Side-chain swaps in a nanobody designed against a PadR family regulator

The target is a PadR family transcriptional regulator from a Hydrogenedentes bacterium, or possibly one domain of it. The site spans helices, a strand and adjoining loops, and mixes exposed tyrosines with aliphatic and charged side chains. All structures and binding effects here are computed rather than measured, and they may be mistaken.

Target sequence: MNDPDTFNIDNWSTQLRKGLVEFCILNMLSQQELYGYDLVKRLTAQPGLAIADGSVYPLLSRMRKVGLVVTRLEESPNGPARKYYALTPEGRRCWAMMNAHWDELARGIESLRGNGTQPGAGP

Starting nanobody sequence: QVQLQESGGGLVQAGGSLRLSCAASGRTLSNYSMGWFRQAPGKEREFVATVDRSGSKTVYADFVKGRFTLSRDNAKNMVYLQMNSLKPEDTAVYYCGATVFASLVKEDDWYQYWGQGTQVTVSS

Numbering is sequential along each chain and follows no antibody scheme. Residues belong to the nanobody unless assigned to the target.

The starting design works mostly through CDR3, its third complementarity-determining loop, while framework residues Arg45, Tyr95 and Trp114 gather around the target's Pro80. Each trial alters the template, meaning the best design so far, and is judged against it.

Trial 1 puts glycine in place of Ser30 in CDR1, with tyrosine in place of Phe101 and isoleucine in place of Glu107 in CDR3. This seems to diminish predicted affinity greatly. In the template, Ser30 has no lasting contact, Phe101 lies against the target's Tyr37, Val40, Lys41 and Asp53, and Glu107 hydrogen-bonds to the target's Tyr57 and forms a salt bridge with its Lys83. Isoleucine can make neither polar link, but the variant has no reliable bound structure, so the cause stays open.

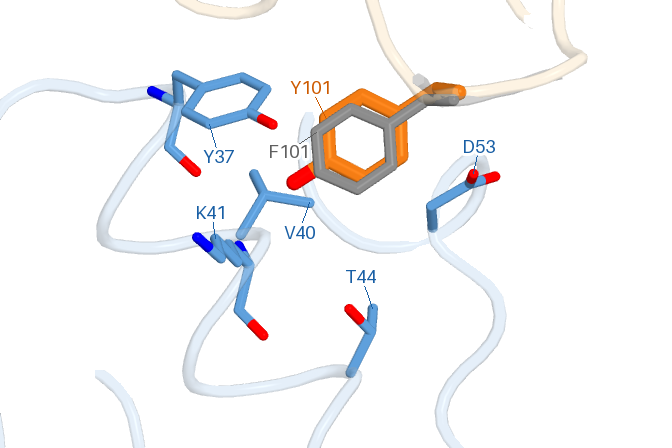
Tyrosine (orange) in place of Phe101 (gray), overlaid on the template's pose, with target residues Tyr37, Val40, Lys41 and Asp53 in blue. The close-ups each come from a single predicted structure, whose polar contacts are dashed; the text counts only contacts that most of the models share.

Trial 2 has tyrosine in place of Phe101, leucine in place of Ser103 and phenylalanine in place of Trp110, all in CDR3: a much worse binder, by prediction. The template's Ser103 hydrogen-bonds to the target's Asp53, and Trp110 rests on the target's Val40 and Asp53. Leucine has no hydroxyl to offer that carboxylate, a possible cost, though the variant's placement is too uncertain to confirm it.

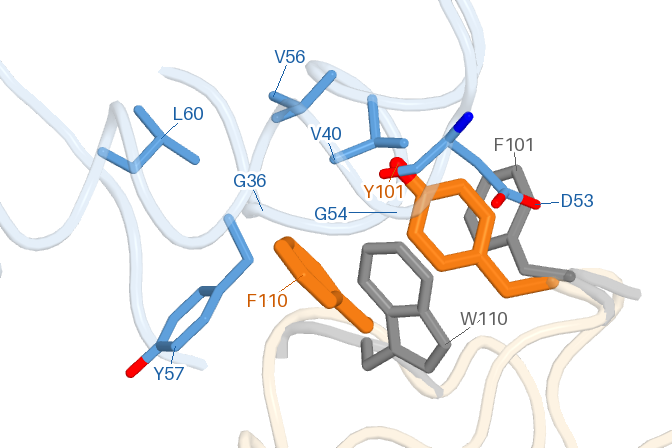
Tyrosine in place of Phe101 and phenylalanine in place of Trp110, overlaid on the template's pose near target residues Val40, Asp53 and Tyr57.

Carrying glycine in place of Asp108, glutamate in place of Trp110 and phenylalanine in place of Tyr111, the modelled complex of trial 3 appears far less stable than the template's. No dependable arrangement emerges. Asp108 and Tyr111 bond to the target's Tyr35 through their backbones, which the swaps retain. However, glycine may loosen CDR3, and glutamate would replace a large ring with a negative charge near the target's acidic Asp53.

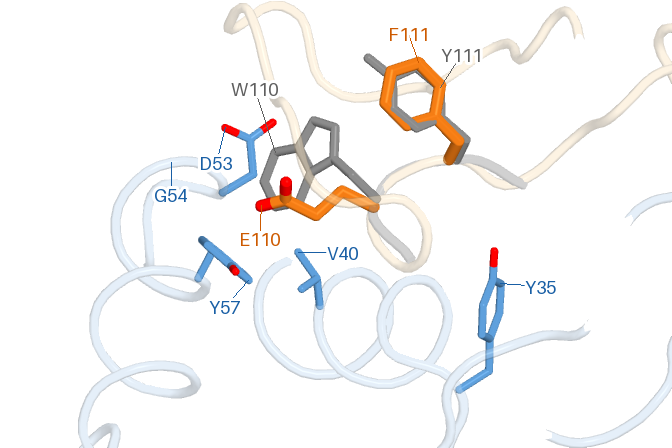
Glutamate in place of Trp110 and phenylalanine in place of Tyr111, overlaid on the template's pose near target residues Tyr35, Val40 and Asp53.

Trial 4 pairs isoleucine in place of Glu107 with phenylalanine in place of Trp110, and binding is expected to be far looser than the template's. The pair removes the charge facing the target's Lys83 and shrinks the ring against its Val40. That may be too much to give up in this sequence, but there is no trustworthy structure to separate the effects.

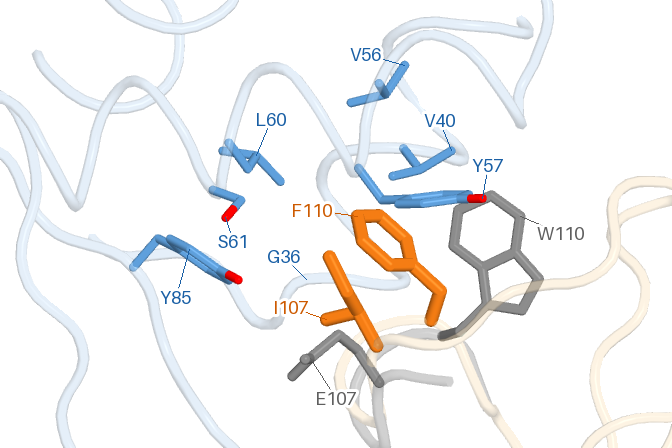
Phenylalanine in place of Trp110 and isoleucine in place of Glu107, with target residues Val40, Tyr57 and Leu60.

In trial 5, the variant assessed has asparagine in place of Ser103, isoleucine in place of Glu107 and arginine in place of Asp109, and its computed binding is far weaker than the template's. Asp109 nestles among the target's Tyr35, Gly36, Lys83 and Tyr85, hydrogen-bonding to the last. A long, positive arginine plausibly suits neither that space nor the nearby lysine, although the new contacts cannot be established.

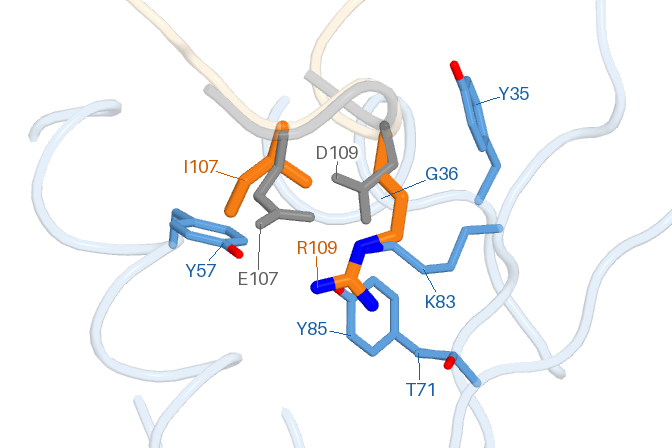
Arginine in place of Asp109 and isoleucine in place of Glu107, overlaid on the template's pose near target residues Tyr57, Lys83 and Tyr85.

According to the structural model, trial 6, with aspartate in place of Tyr32, tyrosine in place of Phe101 and phenylalanine in place of Trp110, increases binding. Position 32, in CDR1, has no steady contact before or after. Tyr101 keeps a ring against the target's Tyr37, Val40 and Asp53 and adds a hydrogen bond to its Lys41 backbone. Phe110 covers the same residues as tryptophan did, and Asp108 gains a salt bridge to the target's Lys83. Both aromatic swaps also appear in trial 2, so the accompanying changes evidently matter. All three swaps enter the template.

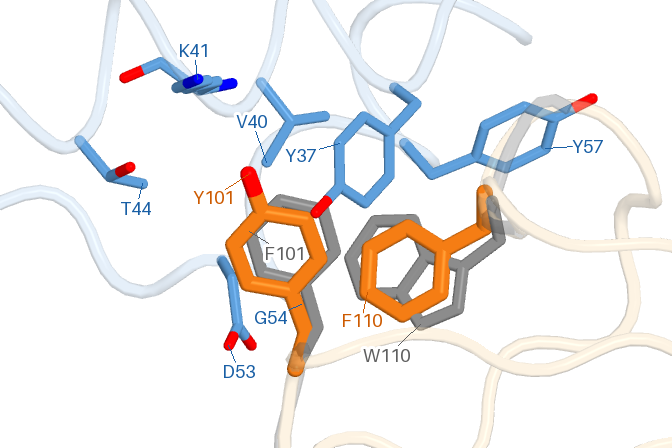
Tyrosine in place of Phe101 and phenylalanine in place of Trp110, with target residues Tyr37, Val40, Lys41 and Asp53.

Trial 7 puts glutamate in place of Thr99, valine in place of Tyr101 and asparagine in place of Asp108, which seems to cut predicted affinity sharply. Thr99, in CDR3, only grazes the target's Tyr37. Valine probably cannot span the surface that Tyr101 covers, and neutral asparagine cannot keep the salt bridge to the target's Lys83. The variant finds no convincing position, so these remain inferences.

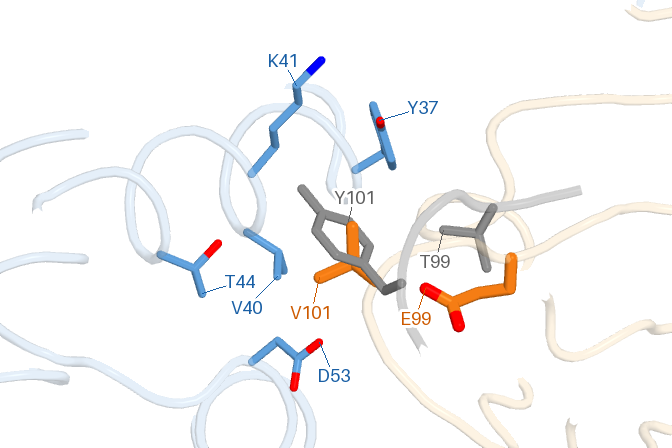
Valine in place of Tyr101 and glutamate in place of Thr99, with target residues Tyr37, Val40 and Lys41.

Trial 8 has proline in place of Val100 and isoleucine in place of Glu107: a better binder, by prediction. Pro100 keeps valine's contact with the target's Tyr37, while Ile107 stays against the target's Tyr57 but gives up the salt bridge to its Lys83. Asp109 now pairs with that lysine, and Leu104 settles onto the target's Val40 and Asp53. In exchange, Tyr101 and Ala102 lose their hydrogen bonds to the target, and Val105 leaves its Tyr57.

Ile107 also appears in trials 1, 4 and 5, so its value seems to depend on the surrounding sequence. Proline may hold CDR3 in a shape that suits it, though no variant isolates this. Both swaps join the template.

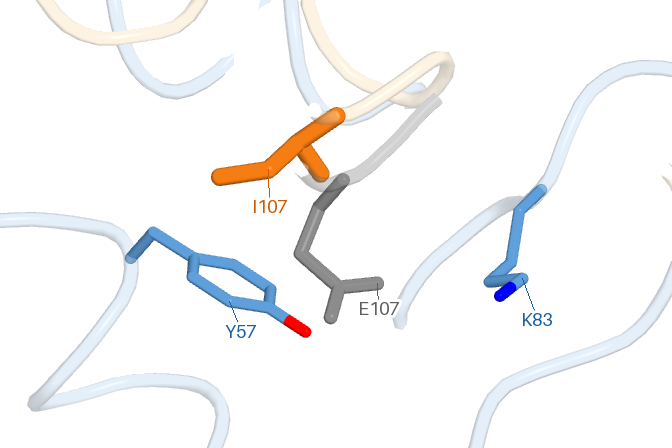
Isoleucine in place of Glu107, with target residues Tyr57 and Lys83.

Carrying glutamine in place of Ser56 and lysine in place of Thr58, the modelled complex of trial 9 appears about as stable as the template's. Neither CDR2 position engages the target steadily before or after, which probably explains the indifference. The template stays as it is.

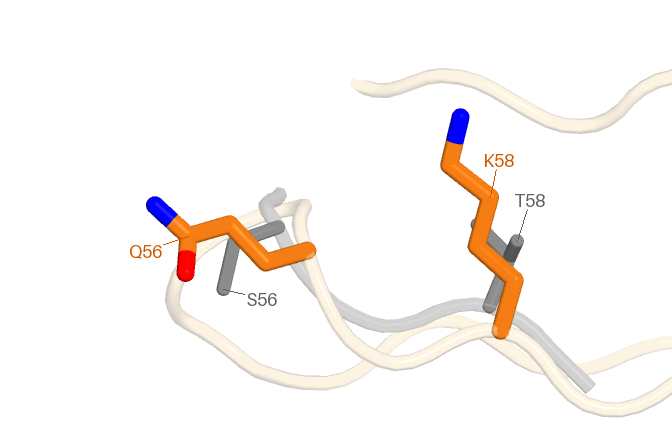
Glutamine in place of Ser56 and lysine in place of Thr58, with no target residue near enough to draw.

Trial 10 brings aspartate in place of Ser103, leucine in place of Ile107 and tyrosine in place of Gln112, and binding is expected to be much looser than the template's. There, Ser103 hydrogen-bonds to the target's Asp53 and Gly54 backbone, Ile107 leans on its Tyr57, and Gln112, late in CDR3, bonds to its Tyr37. Aspartate would set two negative charges together, and tyrosine may be too bulky for glutamine's role. No credible bound structure is available to test either idea.

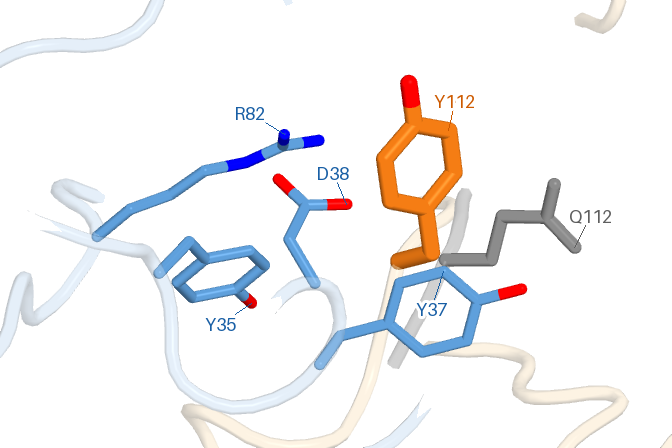
Tyrosine in place of Gln112, with target residues Tyr35, Tyr37, Asp38 and Arg82.

In trial 11, the variant assessed has leucine in place of Tyr101, asparagine in place of Asp109 and isoleucine in place of Phe110, and its computed binding is far weaker than the template's. Leu101 retains the target's Tyr37 but loses its Val40 and Asp53. Asn109 keeps the hydrogen bonds but not the salt bridge. Phe110 by now sits against the target's Gly36, Val40, Tyr57 and Leu60, whereas Ile110 merely brushes its Tyr35 and Tyr37. New contacts from Leu104 and Gln112 apparently cannot make up for the missing rings and charge.

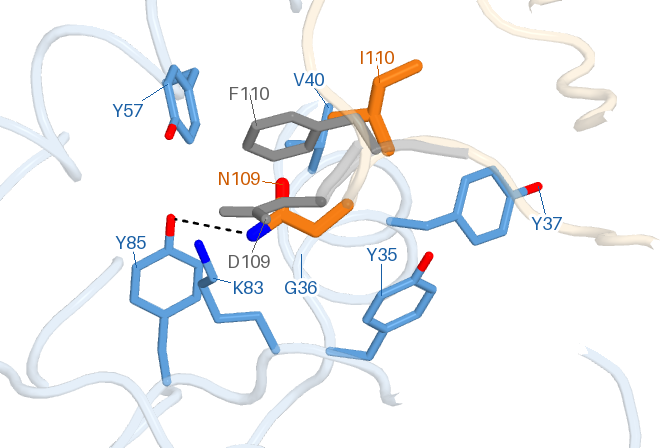
Asparagine in place of Asp109 and isoleucine in place of Phe110, with target residues Tyr35, Val40, Lys83 and Tyr85.

According to the structural model, trial 12, with lysine in place of Asn31, histidine in place of Arg53 and alanine in place of Val105, increases binding. These positions lie in CDR1, CDR2 and CDR3 respectively, and none holds a steady contact in either design. The contacts do not explain the gain. All three swaps are carried forward.

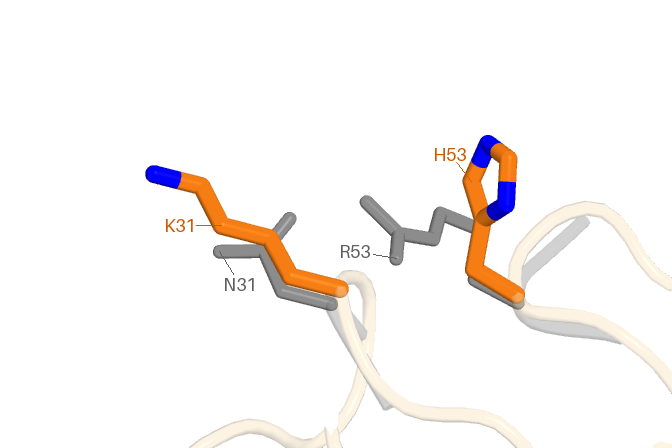
Lysine in place of Asn31 and histidine in place of Arg53, with no target residue near enough to draw.

Trial 13 puts glycine in place of Tyr101, threonine in place of Asp108 and valine in place of Phe110, which seems to lower predicted affinity greatly. Both rings that meet the target's Val40 disappear, and branched threonine might disturb the backbone bond from position 108 to the target's Tyr35. Lost packing is a likely cause, although the variant cannot be placed with confidence.

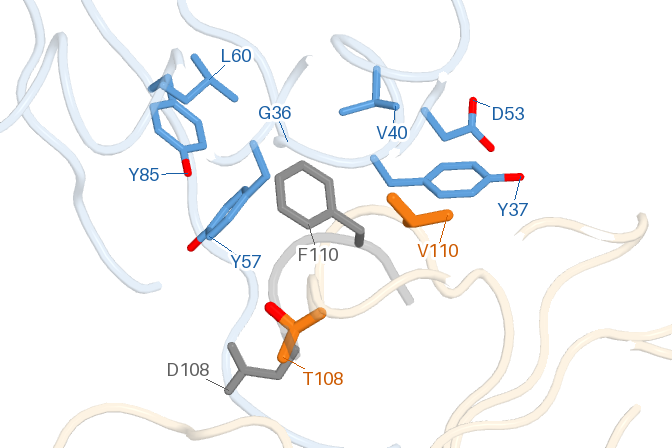
Valine in place of Phe110 and threonine in place of Asp108, with target residues Gly36, Val40, Tyr57 and Leu60.

Trial 14 has serine in place of Tyr101 and leucine in place of Phe110: a far worse binder, by prediction. Ser101 trades the ring's packing for a hydrogen bond to the target's Asp53. Leu110 touches the target's Val40 and Asp53 but misses its Gly36, Tyr57 and Leu60. Pro100 and Leu104 also lose their packing, suggesting that the rings help seat the whole loop. Asp108 regains its salt bridge and Asp109 reaches the target's Gly36, apparently without compensating.

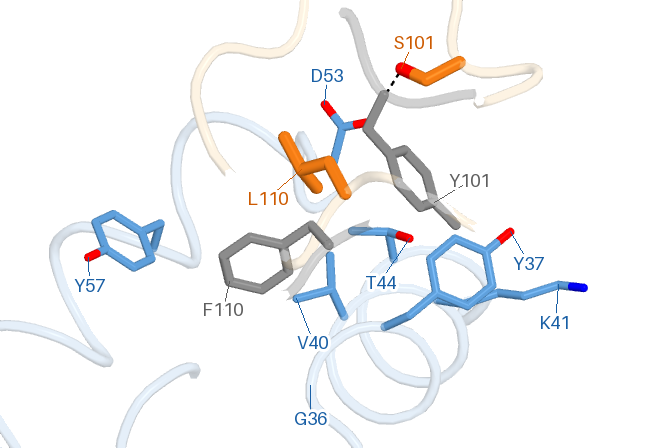
Leucine in place of Phe110 and serine in place of Tyr101, with target residues Tyr37, Val40, Asp53 and Tyr57.

Carrying asparagine in place of Tyr101, phenylalanine in place of Asp109 and tyrosine in place of Gln112, the modelled complex of trial 15 appears much less stable than the template's. Position 101 loses its ring, phenylalanine cannot reproduce aspartate's polar links to the target's Lys83 and Tyr85, and the bond from position 112 to the target's Tyr37 is at risk. With the bound geometry unresolved, any of these could contribute.

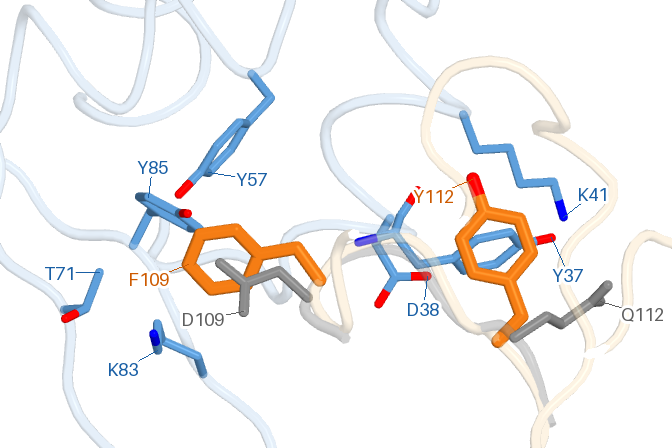
Phenylalanine in place of Asp109 and tyrosine in place of Gln112, overlaid on the template's pose near target residues Tyr37, Lys83 and Tyr85.

The best design overall comes from trial 12. It carries Lys31, Asp32, His53, Pro100, Tyr101, Ala105, Ile107 and Phe110, has a confidently modelled interface, and is predicted to bind far better than the start.

Final sequence: QVQLQESGGGLVQAGGSLRLSCAASGRTLSKDSMGWFRQAPGKEREFVATVDHSGSKTVYADFVKGRFTLSRDNAKNMVYLQMNSLKPEDTAVYYCGATPYASLAKIDDFYQYWGQGTQVTVSS

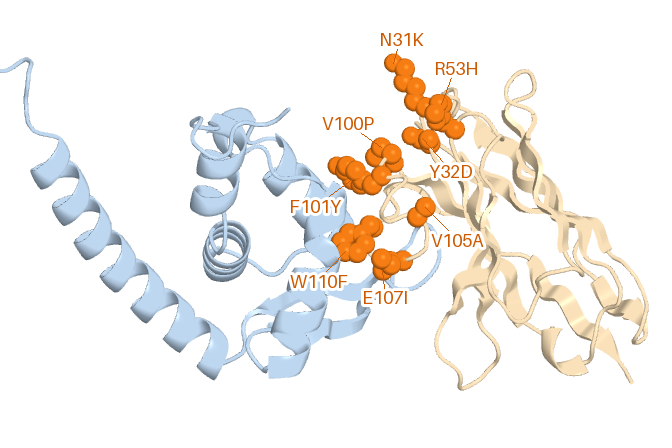
The final complex, with the target pale blue, the nanobody pale orange and side chains that differ from the start as orange spheres.

Against this target, the predictions favor a CDR3 with two aromatic anchors: Tyr101 across the target's Tyr37, Val40 and Asp53, and Phe110 against its Gly36, Val40, Tyr57 and Leu60. They also favor aspartate at 109 for the target's Lys83 and Tyr85, a small hydrogen-bond donor at 103 for its Asp53, and glutamine at 112 for its Tyr37. Pro100, Leu104 and Ile107 add nonpolar packing, though isoleucine fares well only in designs that also have Pro100. The backbones of Asp108 and Tyr111 hold the target's Tyr35, and the framework holds its loop around Pro80.

The predictions disfavor variants with nonaromatic residues at 101 or 110, neutral or positive residues at 109, larger or acidic residues at 103, tyrosine at 112, or replacements for Asp108. Because every swap comes with others, these are inferences from combinations, and the best supported is to keep both aromatic rings.